Side-chain replacements in a minibinder against DUF4926

The binder covered a patch of strands and loops on the bacterial DUF4926 domain, where tryptophans and aliphatic side chains lay beside charged groups. It reached this surface mainly through its first and third helices. All structures and binding changes described here were computed, not measured in the laboratory.

Target sequence: MIPDIGDIIELVTDIPEKNLRAGVRGAVVHCHGNDVYEIEFTDENGETLDFSALHAKHFIVVWRAETRQWIPIAEQTSALVAGLPDDAAKEVLDFARFLFMRNYQSAGYKVLRKNSLSQHKHHTQIV

Starting binder: SPPDPAEEREILIIIIRSLSRLLARRLKEALAESDDDDDREEFEFQIAYVEEVMEGIETFDNEELRETLRIQREIFRSLRRQ

Computed backbone of the complex, before any changes:
């Protein structure tokens, strides 16, 4: 996804020389070319804290000005994983599998308790 | 799922304030450097518009905020061409 004016980004790296931490958000206010963007970082009231020219490798887009919508969590997660070494990306996949299994088991348990009928569905992943 | 209107409002206000401060600065620089009377009149109008947005933004409804964002992005792009 190509950042554009008005988009909200989130840092995925620390930038210590600018006192910027991973996880902070800012607005794209200029496109410099060569994948470099001017970001305005603001406080909770929208007042300017700083401007910084950043290469797109340092951030992901989290909100789109053109559509006025959040980027779906799955797409944000994919963008983060794309910047990881293979072993770290595998750790993310392993954790996602854990969460999927936990939610599947919880959903299966609720269905079984709520639906006390004798009909069995094949819940092989639960057993 | 559709965006929460209150959340959209909060984001729009933040972004519009950010763009407004930058636009006001760049438009004033463009005005100071321009000799063309028609260009100068347009810059003065756009500066007044942006300043009115900054003063009144808390009174805008969501439709006005959406239109303001569209207009300010358009003004910003027109300045970038120079």

Each candidate was built on, and compared with, the best design so far, called the template.

In the starting binder, R21H, L69Y and F76L together were predicted to reduce binding. No reliable pose emerged. Arg21, in helix 1, had formed a salt bridge with target Glu40 and hydrogen bonds to Thr48 and the Gly46 backbone, a network that a shorter, mostly neutral histidine would struggle to keep. In helix 3, binder Phe76 had rested on target Ile5, Val29 and His30, while Leu69 only grazed the surface. No single replacement could be blamed.

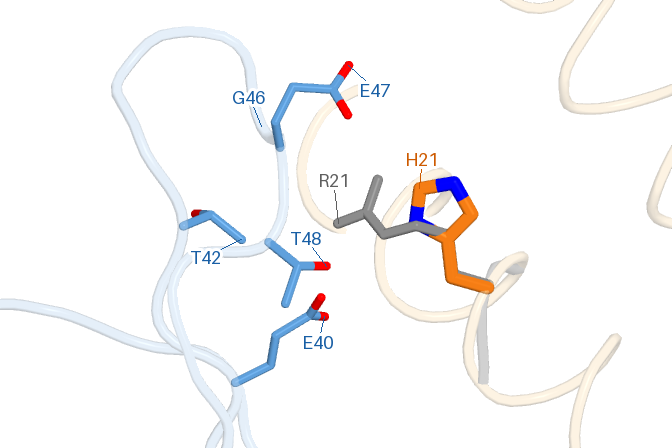
R21H overlaid on the template's pose near target Glu40, Gly46 and Thr48, with the old side chain gray, the new one orange and target residues blue. Each close-up shows one of several predicted models, with close polar atoms joined by dashes; the description keeps to bonds found in a majority of the models.

The P3M variant was predicted to engage the target far more strongly than the template did. Pro3, in the binder's N-terminal loop, had only brushed target Arg68 and Gln69. Methionine lay against target Trp70, and binder Leu12 gained contact with target Arg68. A long, flexible, nonpolar side chain probably suited the broad indole ring. This candidate became the template.

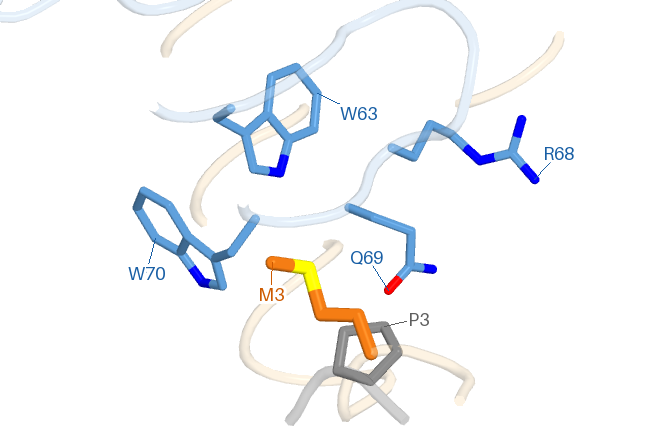
P3M beside target Trp63, Arg68, Gln69 and Trp70.

M3Q was classed as lowering predicted affinity. Glutamine is about as long as methionine, yet it lost target Trp70 and found no lasting partner. This suggested that the site needed nonpolar character as well as reach, and Met3 stayed.

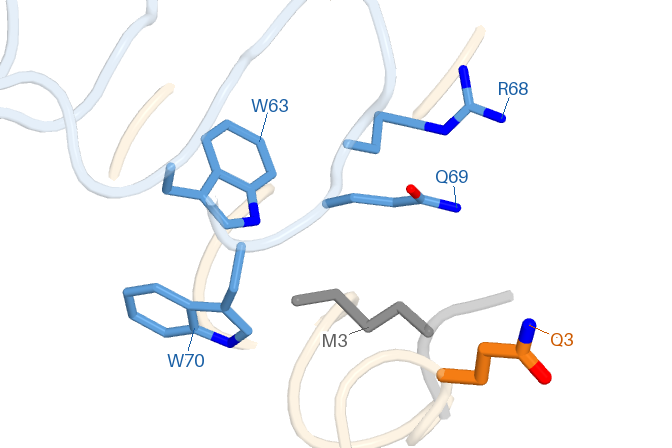
M3Q with target Trp63, Arg68, Gln69 and Trp70.

Relative to the template, R26N seemed to leave modelled complex formation unaffected. Arg26, in helix 1, had hydrogen-bonded to target His30, whereas asparagine made no persistent contact. That bond apparently contributed little, and the template was unchanged.

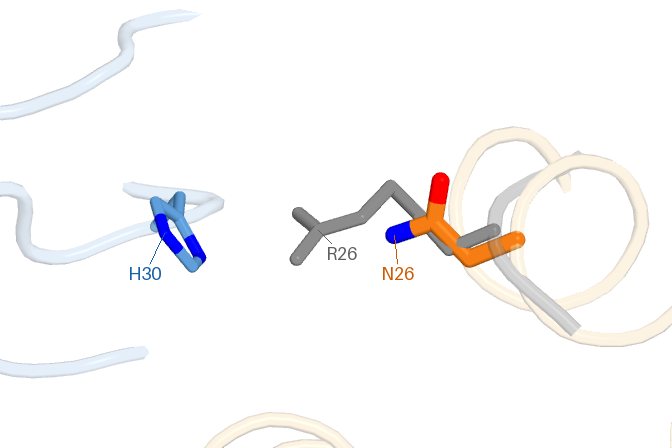
R26N near target His30.

In this binder, R77H boosted predicted binding. The helix 3 arginine had formed a salt bridge with target Asp4, and histidine instead leaned on neighboring Ile5. A compact ring on a nonpolar side chain may have been worth more than the ion pair, particularly as binder Arg73 also paired with Asp4. His77 was carried forward.

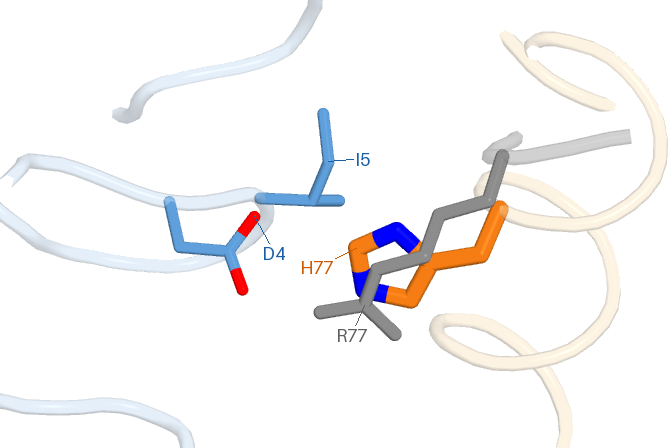
R77H beside target Asp4 and Ile5.

The variant with M3E, S18K and H77M was expected to engage the target far more weakly than the template did. It had no dependable pose. Binder Met3 had by now settled against target Trp63, Gln69 and Trp70, a poor setting for a carboxylate. Lysine replaced the small helix 1 serine that hydrogen-bonded to target Glu40, and methionine replaced the ring on target Ile5. Their separate effects were unknown.

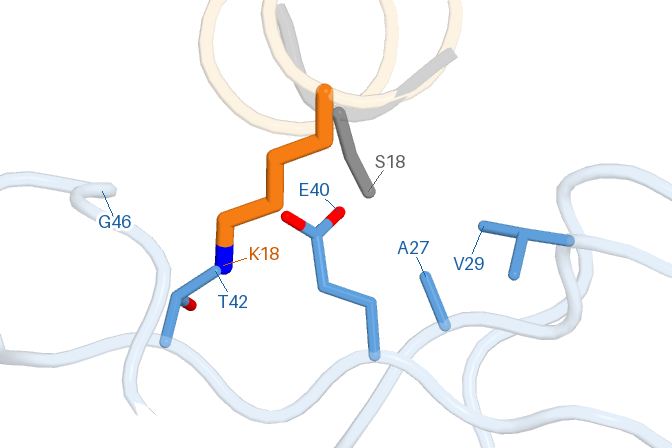
S18K overlaid on the template's pose, with target Val29, Glu40 and Thr42.

The combination of I15N, L22R and H77R was classed as sharply lowering predicted affinity. In helix 1, Asn15 hydrogen-bonded to the backbone of target Gly6 but lost the isoleucine's contact with Ile8. Binder Arg22 kept target Val29 and exchanged Phe51 for a salt bridge with Glu38, while binder Arg77 returned to target Asp4. The new polar bonds probably failed to repay the lost nonpolar contact and the cost of shedding water.

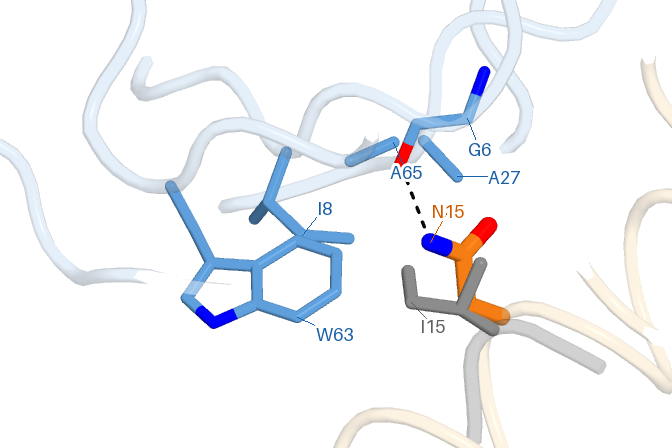
I15N among target Gly6, Ile8 and Trp63.

I11V with L69F seemed to strongly disfavor complex formation in the prediction. Shortening binder Ile11, in helix 1, kept target Trp63 but lost Trp70. Binder Phe69 added target Gly6 and Trp63 to the leucine's contacts with Ala65 and Arg68, while binder Arg73 slipped off target Glu66. The ring may have shifted the helices, but the contacts did not explain so large a drop.

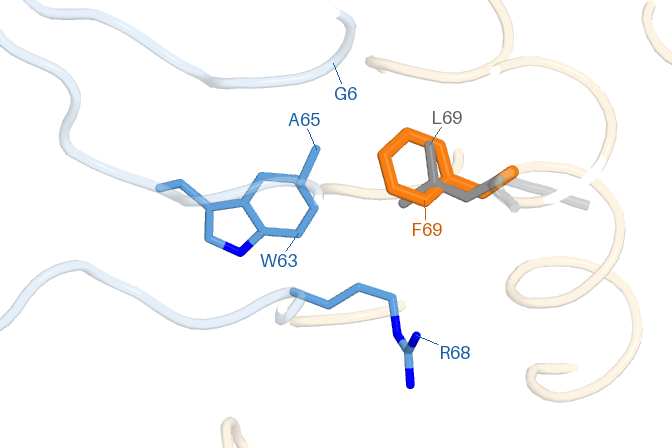
L69F with target Gly6, Trp63, Ala65 and Arg68.

Together, I11V, R26N and F76A boosted predicted binding. This time binder Val11 touched both target Trp63 and Trp70, so valine was not inherently unsuitable. Binder Asn26 only grazed target His30, and Ala76 still reached target Ile5 without the ring. Elsewhere, binder Leu22 and Arg80 gained contact with target His30 and Cys31, respectively, while binder Leu69 and Arg73 left target Ala65 and Glu66. Smaller side chains may have let the helices reseat, and all three entered the template.

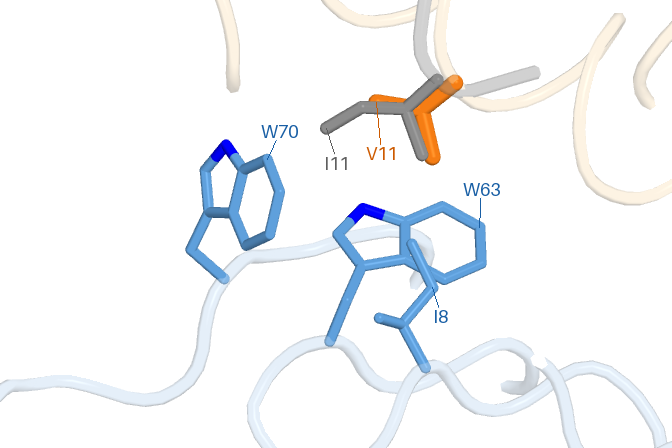
I11V beside target Ile8, Trp63 and Trp70.

The R73N variant was predicted to engage the target far more weakly than the template did. No credible pose remained. From helix 3, Arg73 had paired with target Asp4, hydrogen-bonded to the Ile5 backbone and lain along Ile5 and Ala65. Asparagine has neither the charge nor the length for this, so the result pointed to Arg73 as an anchor.

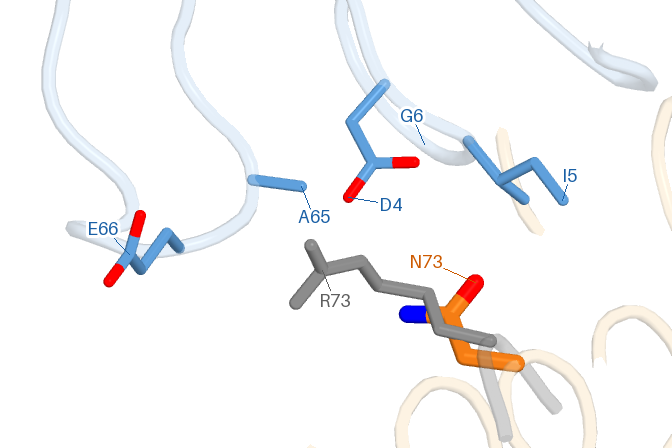
R73N with target Asp4, Ile5 and Ala65.

The set M3A, L19P and R66L was classed as greatly lowering predicted affinity. Its placement on the target was uncertain. Alanine offered little of Met3's reach toward the target tryptophans. Proline replaced a leucine resting on target Ile5 and Val29, and could kink helix 1. In helix 3, R66L removed a positive charge close to target Arg68, but any benefit was hidden.

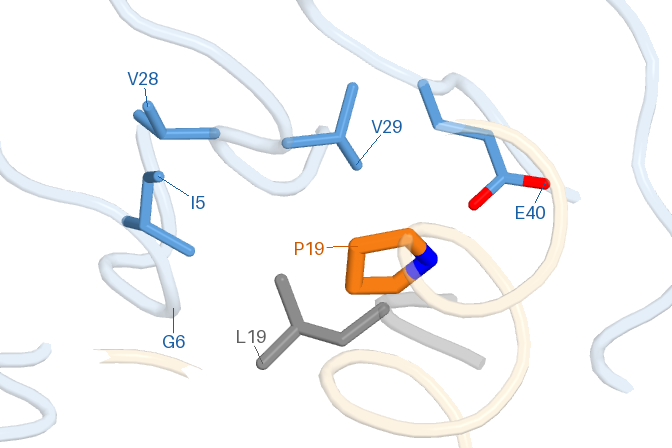
L19P near target Ile5, Gly6 and Val29.

Relative to the template, I15V with R80A seemed to favor modelled complex formation. Binder Val15 kept target Gly6 and Ile8 and also met Trp63. Near the end of helix 3, Ala80 largely gave up the arginine's contact with target Cys31. Binder Ser18 now pressed against target Glu40, and Leu69 regained target Ala65. Trimming may have allowed a closer fit, though neither replacement was tested alone. Both were kept.

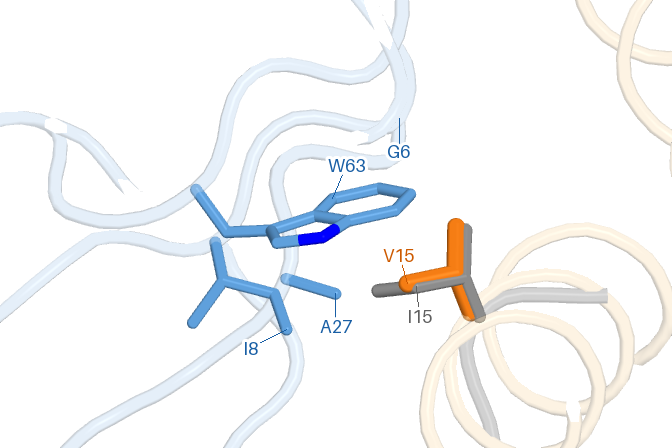
I15V among target Gly6, Ile8, Ala27 and Trp63.

In this binder, S1V with L19F markedly reduced predicted binding. The complex had no well-defined pose. The N-terminal serine had only brushed target Gln69, whereas binder Leu19 sat on target Val29. Crowding by the larger ring was therefore the likelier cause, although unproven.

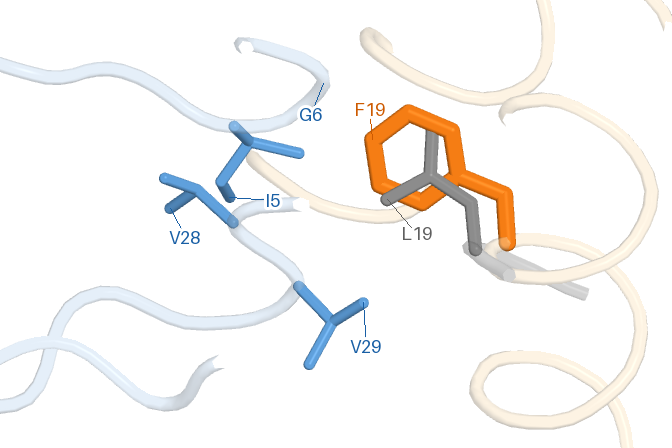
L19F beside target Ile5, Val28 and Val29.

The L69F variant was predicted to engage the target about as strongly as the template did. Where leucine had touched target Ala65, phenylalanine also reached Gly6, Trp63 and Arg68, but binder Arg73 no longer lay against target Ile5. Gain and loss may have cancelled, and Leu69 stayed. Given the earlier drop with I11V, the ring's effect apparently depended on the surrounding residues.

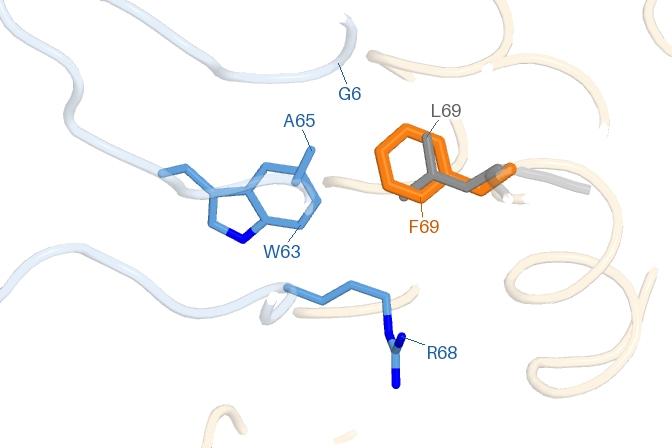
L69F against target Gly6, Trp63, Ala65 and Arg68.

E8Y, L19N and A80V were jointly classed as sharply lowering predicted affinity. No trustworthy pose was found. Tyrosine could not supply the salt bridge from Glu8, in helix 1, to target Arg68, and asparagine put a polar group where leucine had covered target Val29. Either seemed more consequential than enlarging binder Ala80, which hardly met the target.

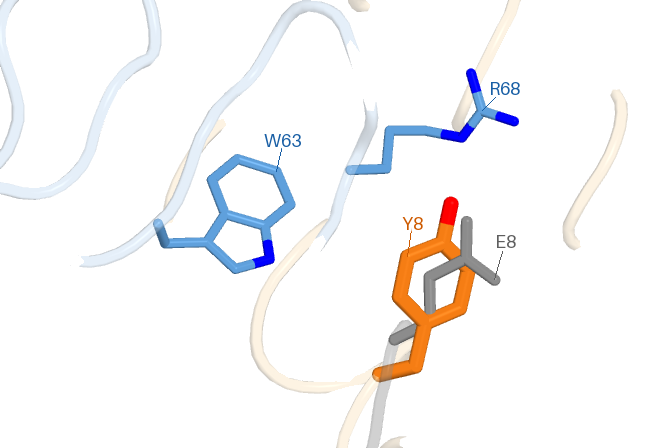
E8Y overlaid on the template's pose, near target Trp63 and Arg68.

L79F seemed to leave modelled complex formation unaffected. Both side chains at this helix 3 position merely skimmed target His30, and binder Leu69 lost target Ala65. The extra bulk apparently found little to cover and was not adopted.

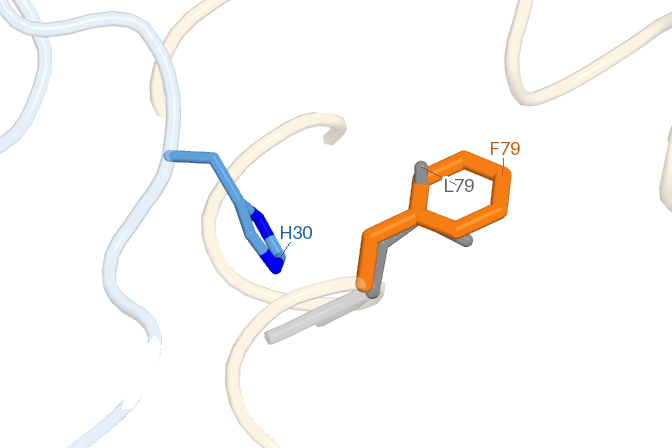
L79F near target His30.

In this binder, P2A did not appreciably alter predicted binding. Proline and alanine alike made only glancing contact with target Gln69. This loop position appeared peripheral, and Pro2 remained.

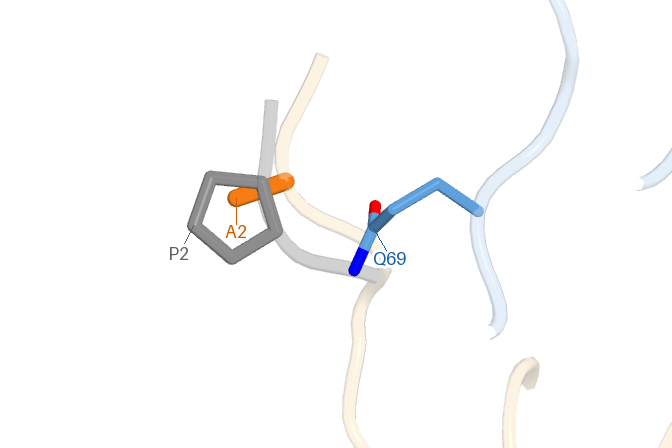
P2A beside target Gln69.

The variant with L69Y, R73W and H77E was expected to engage the target far more weakly than the template did. It gave no reliable pose. Tryptophan removed the charge of the Arg73 anchor, and tyrosine added bulk by target Ala65. Binder His77 had by then hydrogen-bonded to target Asp4 while resting on Ile5, so glutamate would probably have faced a like charge. The loss agreed with R73N but could not be apportioned.

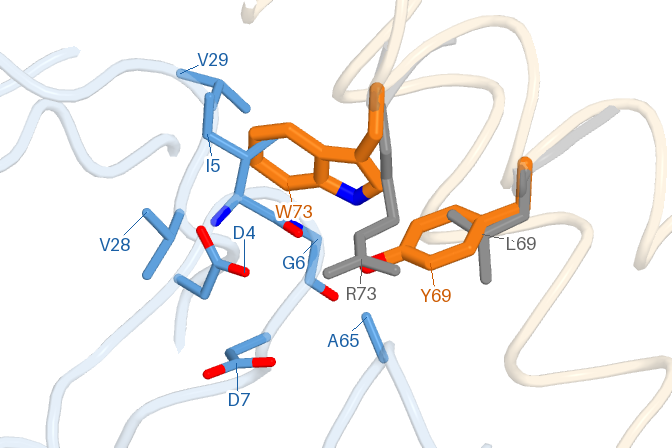
L69Y and R73W overlaid on the template's pose, with target Asp4, Ile5, Gly6 and Ala65.

V11M was classed as neutral for predicted affinity. Like valine, methionine contacted target Trp63 and Trp70, while binder Leu69 lost target Ala65. The added length seemed to offer nothing further, and Val11 stayed.

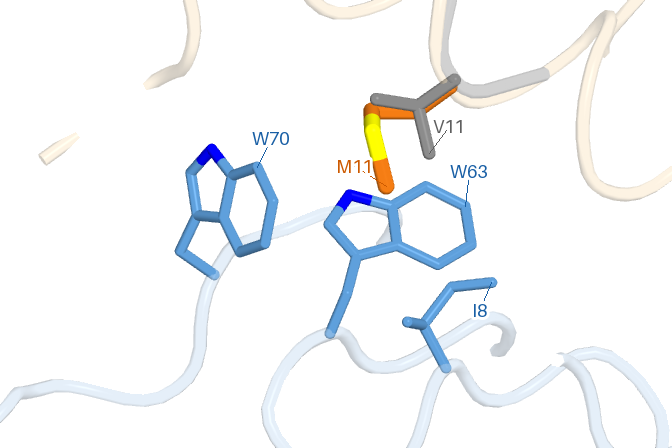
V11M with target Ile8, Trp63 and Trp70.

The best design carried P3M, I11V, I15V, R26N, F76A, R77H and R80A. It had a confidently modelled interface and was predicted to bind far better than the starting binder.

Final binder: SPMDPAEEREVLIIVIRSLSRLLARNLKEALAESDDDDDREEFEFQIAYVEEVMEGIETFDNEELRETLRIQREIAHSLARQ

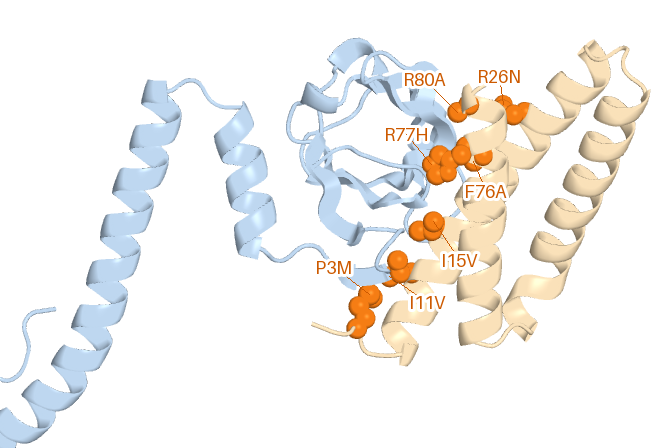
The final complex, with the target pale blue, the binder pale orange and the replaced side chains as orange spheres.

The predictions favored nonpolar cover for target Trp63 and Trp70, from methionine at binder position 3 and valine or methionine at 11. They also favored modest aliphatic side chains, binder Val15, Leu19 and Leu22, over target Gly6, Ile8, Val29 and Phe51. At target Asp4 and Ile5, they called for arginine at binder position 73 and preferred histidine to arginine at 77. Binder Glu8 stayed paired with target Arg68, and binder Ser18 and Arg21 with target Glu40, though none was tested alone. Alanine sufficed at binder positions 76 and 80, while the replacements at 2, 26 and 79 made little difference by themselves.

The predictions argued most directly against losing binder Arg73 or putting a polar side chain at position 3. On the weaker evidence of combined replacements, they also discouraged polar residues at 15, 19 and 22, proline or a ring at 19, and an acid facing target Asp4.